Nanobody variants against a Varibaculum peptidase inhibitor family I36 protein

The starting design was a 120-residue nanobody (VHH), set against strands and adjoining loops in the C-terminal half of a peptidase inhibitor family I36 protein from Varibaculum. Structures and binding outcomes alike were predictions, with no experimental measurements behind them.

Target sequence (possibly one domain of the protein): MSTFKRLSGALAATAMLISGIVCAPAAQAAPSCSSGYVCMWNGINGTGTKFKYSSSANHTHQIHSVYFNYRKMGTKFTTERNGRGHRITSYTPSQRGFRNWDRINWKACRSHQDFKI

Starting binder: EVQLVESGGGLVQPGGSLRLSCTTSTSIISFFLMGWYRQAPGKQRELVASITDEGNTDYADSMKGRFTISRDNARNTVFLEMNNLTTEDTAVYYCNALSDYGGSDIYHYWGQGTQVTVSS

Computed backbone of the complex, before any changes:
């Protein structure tokens, strides 16, 4: 699989019908998250379903990776709804960016609660 | 009642160093975020540095490399080491702490501040 990372994309789509060897991996866009949002994925490295938030919310999905991009607030991630329970982690604006979560926390989060700095 | 008491401010020459301390009246582990802010005359209060209960640190861009925040949980104290000070660092420095006590409310606590003056 690693040998397909560098295939040219120019002819990749049309060759799939012919042989399947033209399946140049689309360059996966680096995980992105608009300014003023926190983005979460149910897969590591920003894979799977993307969930995007600009305010506090409760969750039913897993979180395997996060891009924190708030500019003026922090947020904390907690094991119960409405910011209650054990605090898993928190971020402040100087910690903007992407990271994977440890597997032990993938099913733990039930909410994030924003806080003013 | 929660109290934050800053110490360590004073007069220092440019290029000098100071260490600020903030001691909490309650166990420091009850605060998920602590930090230092500063306010120069005529300016808005700005973040200098913060540290989480997990030890993750943040710095304002202009302080990175010169200032270091750390915490000592056994002594209920957060420190700010300030090196290579310039007159632009003259301000009142405030300790800040946030707690949620396992609930949905966020409680903000502020110290009274300690003056840092950098002057030749």
């Amino acid at each position: 699989m690693s040998t397909f990372k560098r295939l040219s994309g120019a002819l990749a789509a049309t060759a799939m019908l012919i042989s399947g060897i033209v399946c140049a991996p689309a360059a996966q866009a680096a995980p992105s998250c608009s300014s003023g949002y926190v983005c979460m994925w149910n897969g590591i490295n920003g894979t799977g379903t993307k969930f995007k938030y600009s305010s506090s919310a409760n969750h039913t999905h897993q979180i395997h990776s996060v891009y924190f991009n708030y500019r003026k607030m922090g947020t904390k991630f907690t094991t119960e709804r409405n910011g209650r329970g054990h605090r898993i982690t928190s971020y402040t604006p100087s910690q903007r960016g992407f990271r994977n979560w440890d597997r032990i926390n993938w099913k733990a989060c039930r909410s994030h609660q924003d806080f003013k700095i | 009642e929660v109290q934050l008491v800053e110490s360590g401010g004073g007069l220092v020459q440019p290029g000098g160093s100071l260490r600020l301390s903030c001691t909490t009246s309650t166990s420091i582990i009850s605060f998920f975020l602590m930090g230092w802010y500063r306010q120069a005359p005529g300016k808005q209060r700005e973040l200098v540095a913060s540290i989480t209960d997990e030890g993750n640190t943040d710095y304002a861009d202009s302080m990175k490399g010169r200032f270091t925040i750390s915490r000592d949980n056994a002594r209920n104290t957060v420190f700010l080491e300030m090196n290579n000070l310039t007159t632009e660092d003259t301000a009142v420095y405030y300790c800040n702490a946030l707690s949620d006590y396992g609930g949905s409310d966020i409680y903000h606590y502020w110290g009274q501040g300690t003056q840092v003056t950098v002057s030749s």

Numbering ran sequentially along each chain, not by an antibody scheme. In the binder's CDR1, F32 lay against target R87 and F115, and L33 against target T92 and F115, while framework Y37 met target I117. In CDR2, D53 formed a salt bridge with target R87, and D58 hydrogen-bonded to target T92. CDR3 contributed nonpolar contacts from L98 and I106, a salt bridge from D100 to target K76, and backbone hydrogen bonds from residues 102 to 104. Each trial made replacements in the baseline, the best design up to that point.

Trial 1. E54→Y/D58→Q/Y59→L changed CDR2. D58 had hydrogen-bonded to target T92 and rested against S94 and Q95; E54 had only grazed target R87 to T89, and Y59 target S94. Bearing these replacements, the binder was predicted to bind less strongly. It could not be placed reliably on the target. Losing the carboxylate at 58 was a plausible cause, though inseparable from the other changes.

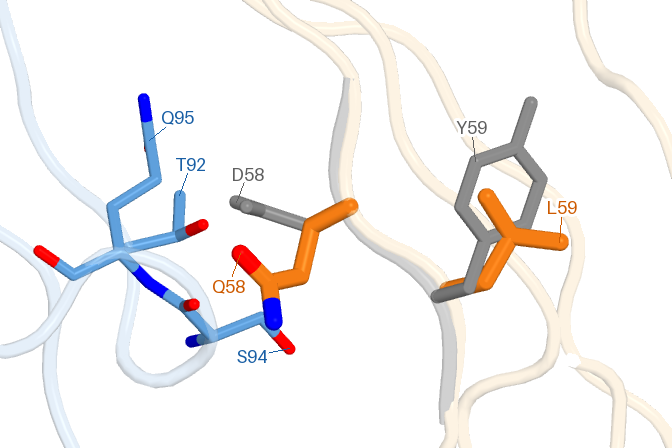
D58→Q and Y59→L laid onto the earlier pose by target T92, S94 and Q95, with old side chains gray, new ones orange and target residues blue. Each close-up shows one of several predicted models, with close polar atoms joined by dashes; the description keeps to bonds found in a majority of the models.

Trial 2. L98→I/H108→V altered CDR3, where L98 had leaned on target F115 and H108 had brushed target K116. In silico, the pair lowered affinity, and the binding position became uncertain. Both new residues branch close to the backbone, which may have suited the loop or its fit against the F115 ring poorly.

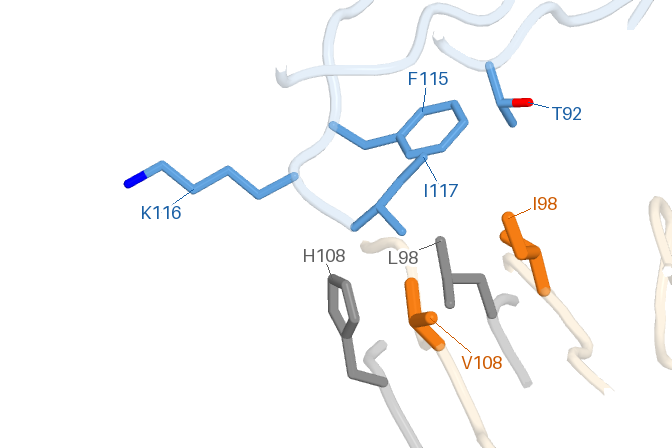
L98→I and H108→V near target F115, K116 and I117.

Trial 3. L33→F/D53→G/D100→P touched all three CDRs. L33 had contacted target T92 and F115, while D53 and D100 had formed salt bridges with target R87 and K76, respectively. The variant was expected to bind more weakly than the baseline. No dependable complex emerged. Removing both acids probably left those target charges without partners, and proline may also have distorted CDR3.

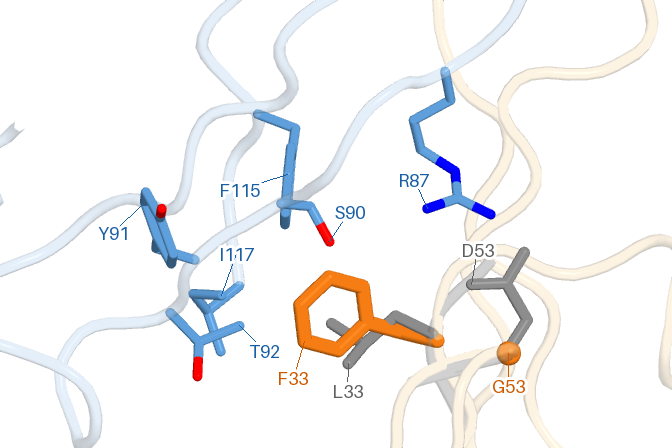
L33→F and D53→G laid onto the earlier pose by target R87, T92 and F115.

Trial 4. D58→T/D105→Q/I106→T replaced the hydrogen-bond partner of target T92, an acid that skimmed target Q113, and an isoleucine nestled against target K76, Q113 and F115. With these swapped in, the design ended up a weaker predicted binder, without a well-defined placement. Lost negative charge and lost nonpolar surface could each have contributed.

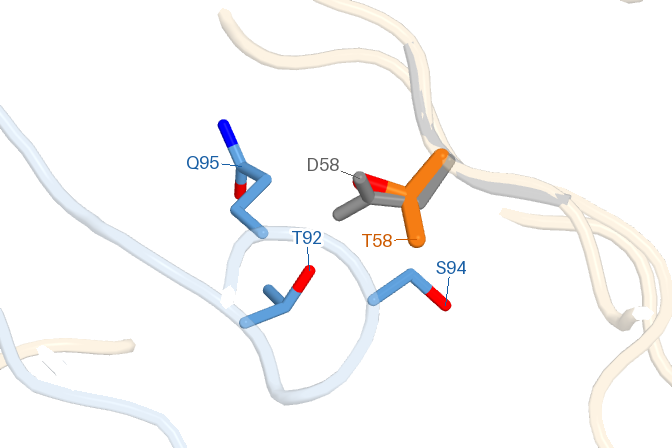
D58→T laid onto the earlier pose by target T92, S94 and Q95.

Trial 5. S104→G removed the side chain of a CDR3 residue whose backbone hydrogen-bonded to target Q113. With this replacement, the binder was predicted to bind more strongly, and it became the baseline. The bond to Q113 survived. Binder F32 gained contact with target K76, N56 with target Q95, and L33 traded target T92 for I117, while G103 lost its backbone bond to target K76. Glycine's small size and backbone freedom probably let the loop settle more comfortably.

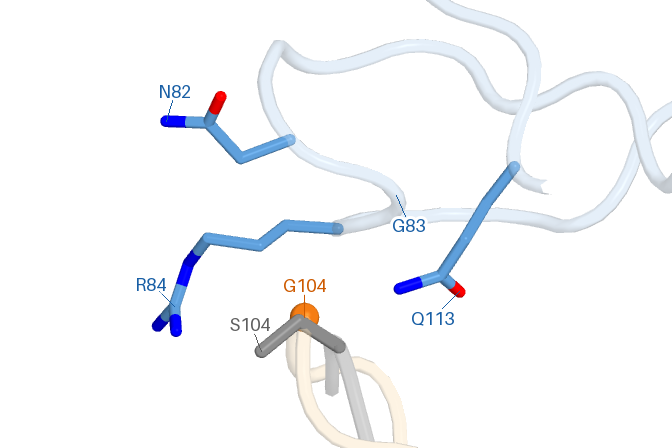
S104→G beside target N82, G83, R84 and Q113.

Trial 6. L33→F/D58→E enlarged two contact residues. L33 now lay against target F115 and I117, and D58 hydrogen-bonded to target T92 and S94, including the S94 backbone. In silico, affinity was about unchanged, so the baseline stayed. F33 added contact with target T92, and E58 kept the hydrogen bonds while reaching target P93. Binder E54 gained bonds to target T89 and the S90 backbone, but Y37 lost one to the backbone of target I117. Gains and losses may have cancelled.

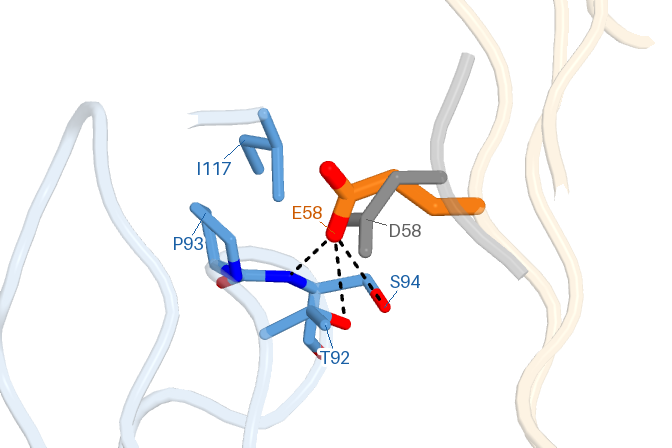
D58→E beside target T92, P93, S94 and I117.

Trial 7. The replacements were L33→N/T52→D/S99→T. L33 had covered target F115 and I117, T52 had only grazed target T92, and S99 in CDR3 had no lasting target contact. The variant was expected to bind far more weakly, and its position on the target was unresolved. Asparagine would be a poor partner for a nonpolar patch, and the new charge at 52 may have added to the damage.

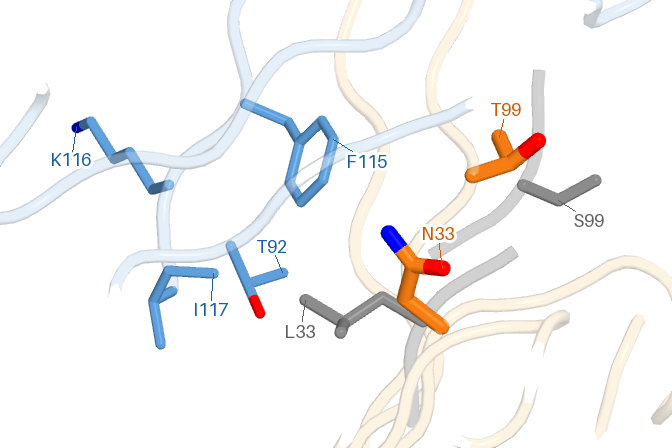
L33→N and S99→T laid onto the earlier pose by target T92, F115 and I117.

Trial 8. D58→S shortened and neutralized the residue bonded to target T92 and S94. Swapping it in gave a weaker predicted binder. Serine made only glancing contact with those residues; binder F32 also lost target K76, and L33 lost target I117. This single replacement suggested that position 58 needed the reach and hydrogen-bond acceptors that a carboxylate supplied.

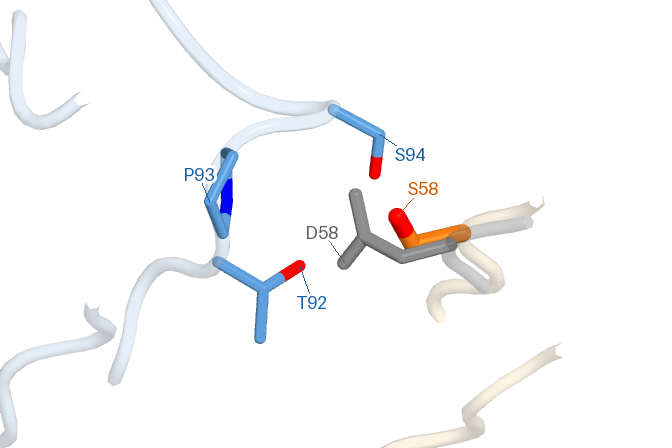
D58→S beside target T92, P93 and S94.

Trial 9. In F32→I/G102→A/I106→V, F32 had contacted target K76, R87 and F115, G102 had made a backbone-to-backbone hydrogen bond with target G85, and I106 had touched target Q113 and F115. So modified, the binder was predicted to bind less strongly. I32 lost K76, A102 had no steady contact, and V106 exchanged Q113 for K76; binder L33 also lost target I117. New bonds from binder G103 to target R84 and H108 to target K116 apparently did not compensate. The alanine methyl may have disturbed the close backbone approach to G85.

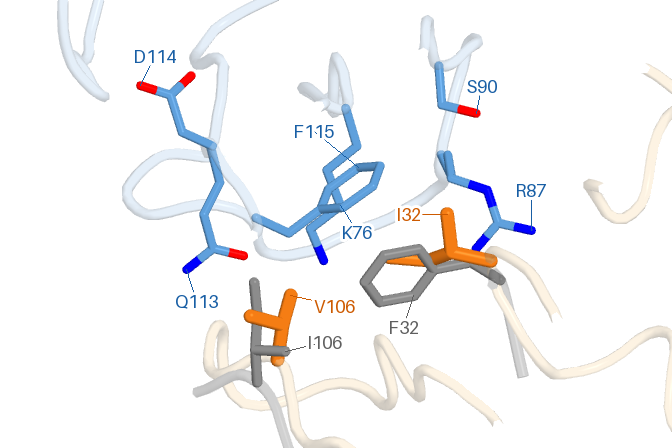
F32→I and I106→V near target K76, R87, Q113 and F115.

Trial 10. F32→Q/T52→H replaced the ring lying against target K76, R87 and F115, and the threonine at the edge of target T92. In silico, affinity fell sharply, and no trustworthy arrangement was found. Glutamine would offer less nonpolar surface to F115, while histidine might have crowded position 52; either could have been responsible.

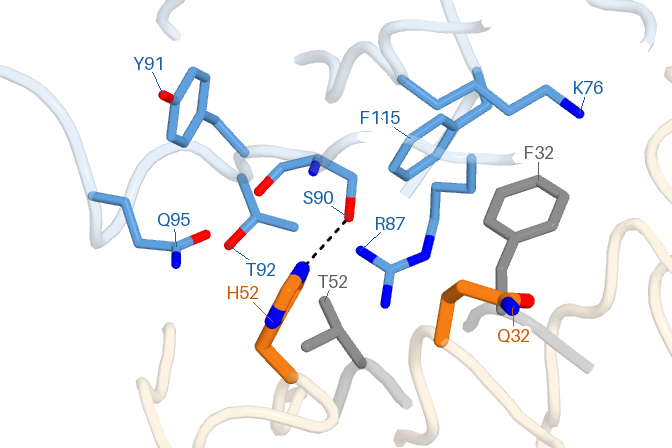
F32→Q and T52→H near target K76, R87, T92 and F115.

Trial 11. G103→R put a long, positive side chain on a CDR3 residue that had lightly touched target K76, G83 and R84. The variant was expected to bind more weakly than the baseline. R103 made a backbone hydrogen bond to R84, but binder F32 lost contact with target K76. An added positive charge was probably unwelcome near the target's lysine and arginine.

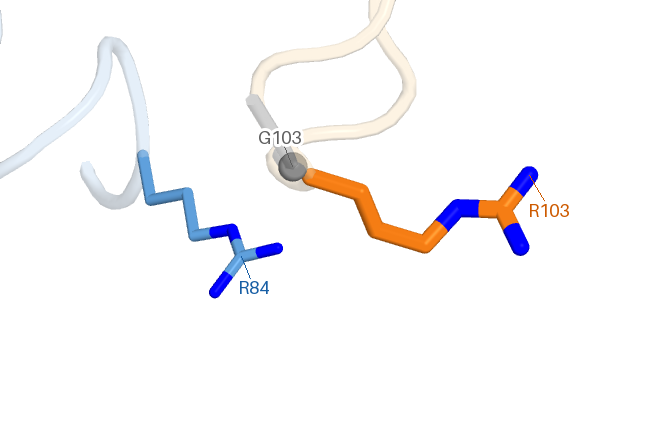
G103→R beside target R84.

Trial 12. T52→D/N56→S changed two CDR2 residues: T52 had skimmed target T92, and N56 had rested against and hydrogen-bonded to target Q95. With both swapped in, the design ended up a far weaker predicted binder and could not be positioned with confidence. Every variant altering T52 had now fared very badly, hinting at a structural role that its slight contact did not reveal, although it was never replaced alone.

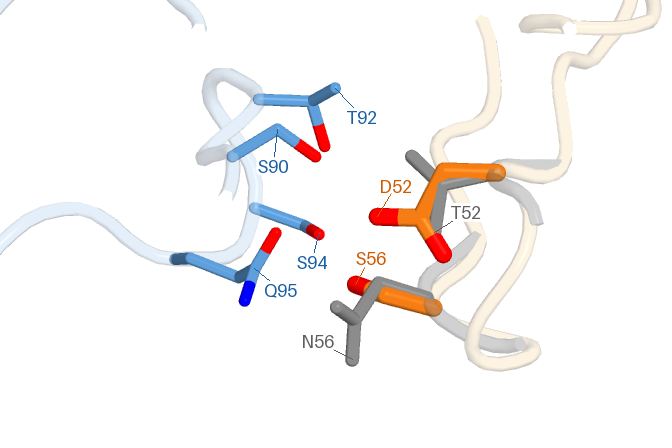
T52→D and N56→S laid onto the earlier pose by target T92, S94 and Q95.

Trial 13. N56→F/G103→S replaced the hydrogen-bond partner of target Q95 and the glycine near target R84. Carrying this pair, the binder was predicted to bind with about the same strength, and the baseline was retained. F56 still lay against Q95 without the hydrogen bond, and S103 made a backbone bond to R84. The bond to Q95 therefore seemed dispensable, unless the second change offset its loss.

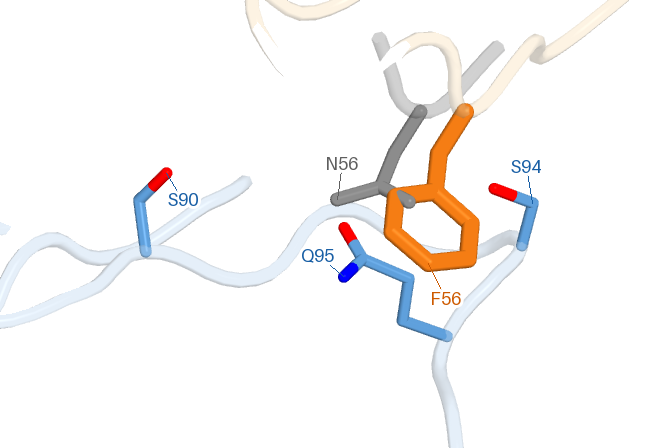
N56→F near target S90, S94 and Q95.

Trial 14. F32→L/D58→E/G103→N changed the ring against target K76, R87 and F115, the acid bonded to target T92 and S94, and the glycine near target R84. In silico, the combination raised affinity, and it became the baseline. L32 kept R87 and F115 but gave up K76. E58 preserved the hydrogen bonds and added close contact with target T92 and P93, and N103 made a backbone bond to R84. Glutamate's reach and a neutral residue at 103 may both have helped, but D58→E had brought no net gain in trial 6, and no replacement could be credited alone.

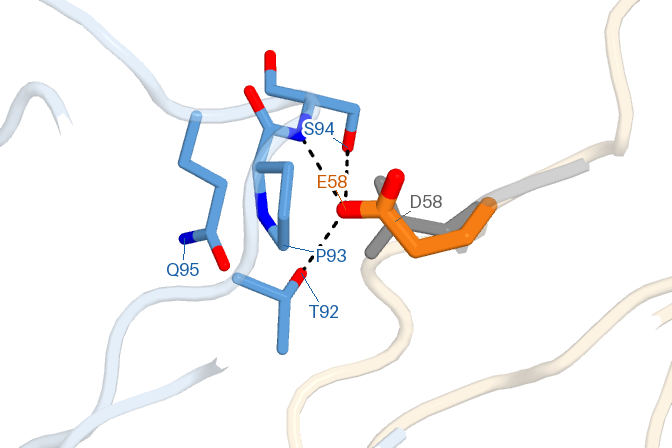
D58→E beside target T92, P93, S94 and Q95.

Trial 15. L33→F/S50→G enlarged the CDR1 residue against target F115 and I117 and trimmed a CDR2 serine that had brushed I117. The variant was expected to bind more tightly and was carried forward as the baseline. F33 lay against target T92 and I117, leaving F115, while G50 made no persistent contact. Binder Y37 lost its bond to the I117 backbone. Removing the serine side chain may have made room for the ring, which had brought no net gain in trial 6, though the surrounding sequence also differed.

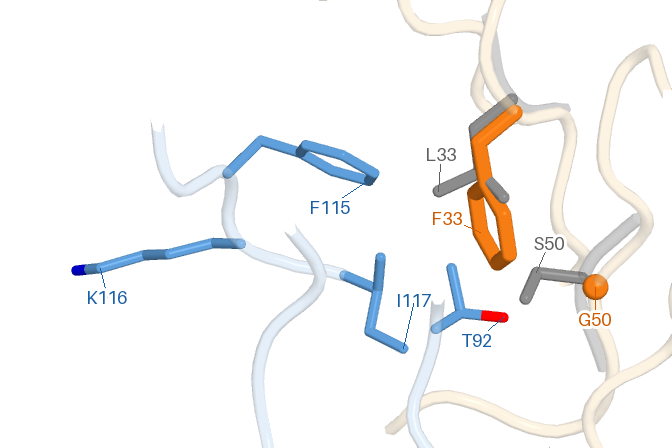
L33→F and S50→G near target T92, F115 and I117.

Trial 16. G104→V added a branched side chain where the backbone hydrogen-bonded to target Q113. With it swapped in, the design became a weaker predicted binder. V104 only grazed Q113, binder G102 lost its bond to target G85, and I106 lost target K76. Binder L32 gained target K76 and E54 gained contact with target T89, but the added bulk had probably displaced CDR3.

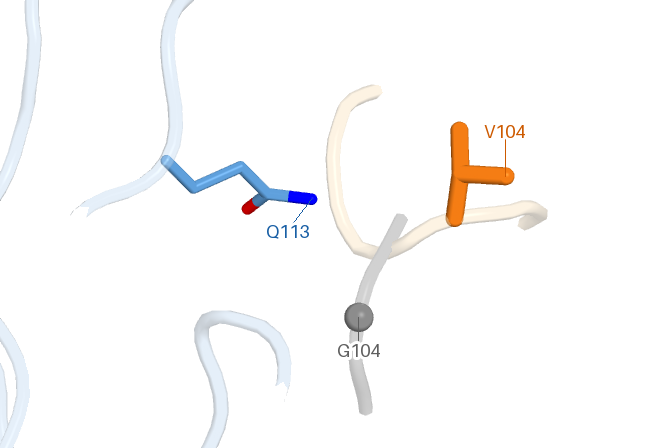
G104→V beside target Q113, with the old binder laid onto the new pose.

Trial 17. L32→F/E58→D restored two starting residues. L32 had touched target R87 and F115; E58 had bonded to target T92 and S94 and also lay against P93 and I117. Bearing these reversions, the binder was predicted to bind less strongly. F32 regained target K76, and D58 kept the hydrogen bonds but retained close packing only with S94. Binder D100 lost a salt bridge it had acquired with target R87. The result supported L32 and E58 as a pair without separating them.

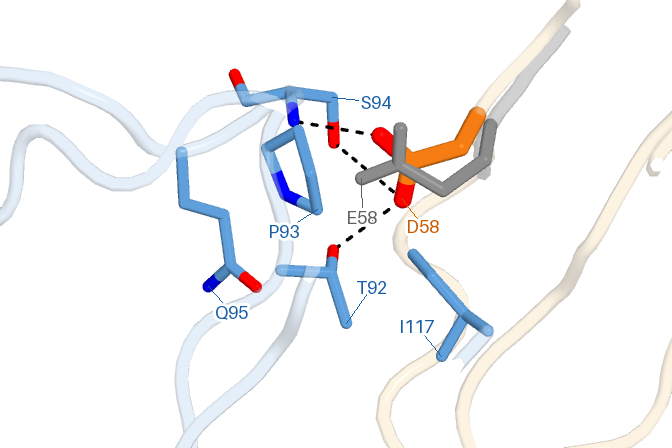
E58→D near target T92, P93, S94 and I117.

Trial 18. D53→N/G104→H neutralized the salt-bridge partner of target R87 and enlarged the glycine bonded to target Q113. In silico, affinity dropped steeply. N53 scarcely reached R87, and H104 held no steady contact. Binder E54, G102 and I106 lost their links to target T89, G85 and K76, respectively, although H108 gained a bond to the target K116 backbone. A broken charge pair probably compounded a displaced loop.

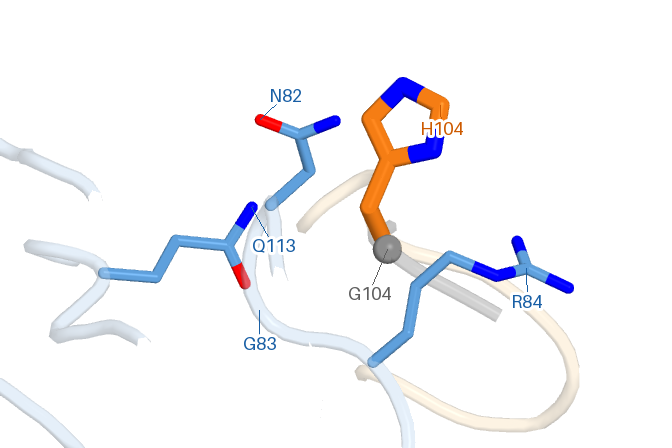
G104→H beside target N82, G83, R84 and Q113.

Trial 19. G104→T placed a small, branched polar residue at the backbone contact with target Q113. The variant was expected to bind more weakly than the baseline. T104 kept that bond and touched target R84, but binder G102 and N103 lost their backbone bonds to target G85 and R84, and I106 lost target K76. Gains by binder L32 at target K76 and E54 at target T89 and S90 seemed insufficient. As with valine, a side chain here appeared to unsettle neighbouring contacts.

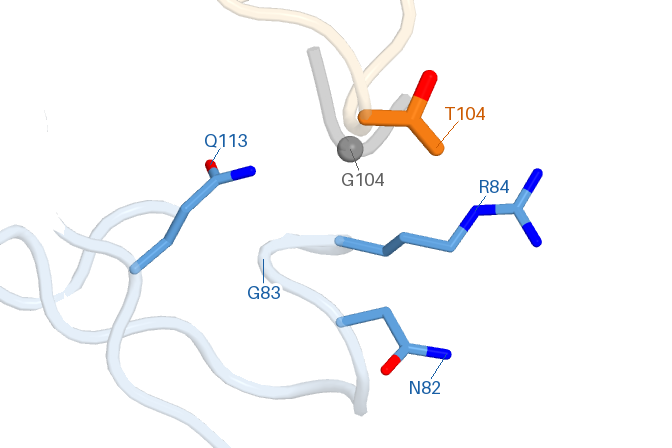
G104→T beside target N82, G83, R84 and Q113.

The best design overall came from trial 15 and carried F32→L/L33→F/S50→G/D58→E/G103→N/S104→G. It was predicted to bind far better than the start, with a confidently modelled interface.

Final binder: EVQLVESGGGLVQPGGSLRLSCTTSTSIISFLFMGWYRQAPGKQRELVAGITDEGNTEYADSMKGRFTISRDNARNTVFLEMNNLTTEDTAVYYCNALSDYGNGDIYHYWGQGTQVTVSS

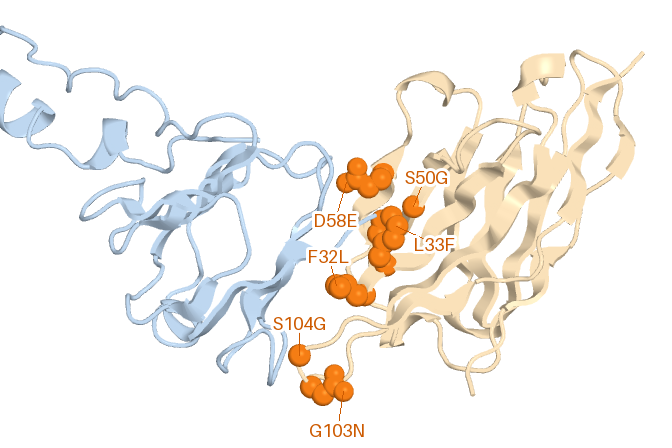
The final complex, with the target pale blue, the binder pale orange and side chains that differ from the start shown as orange spheres.

The predictions favored a binder with nonpolar cover for target F115 and I117: L32, L98 and I106 on the former, and F33, Y37 and L47 on the latter, with F33 accompanied by G50. They favored acids at binder 53 and 100 facing target R87 and K76, and a carboxylate at 58, glutamate in the best combination, bonding to target T92 and S94. In CDR3, they favored glycines at 102 and 104 and a neutral residue at 103, whose backbones met target G85, Q113 and R84, respectively.

The clearest things to avoid, from single replacements, were serine at binder 58, arginine at 103, and serine, valine or threonine in place of glycine at 104. With less certainty, because the changes came in groups, the predictions also disfavored polar residues at 32, 33 or 106, removing the acids at 53 or 100, and replacing T52.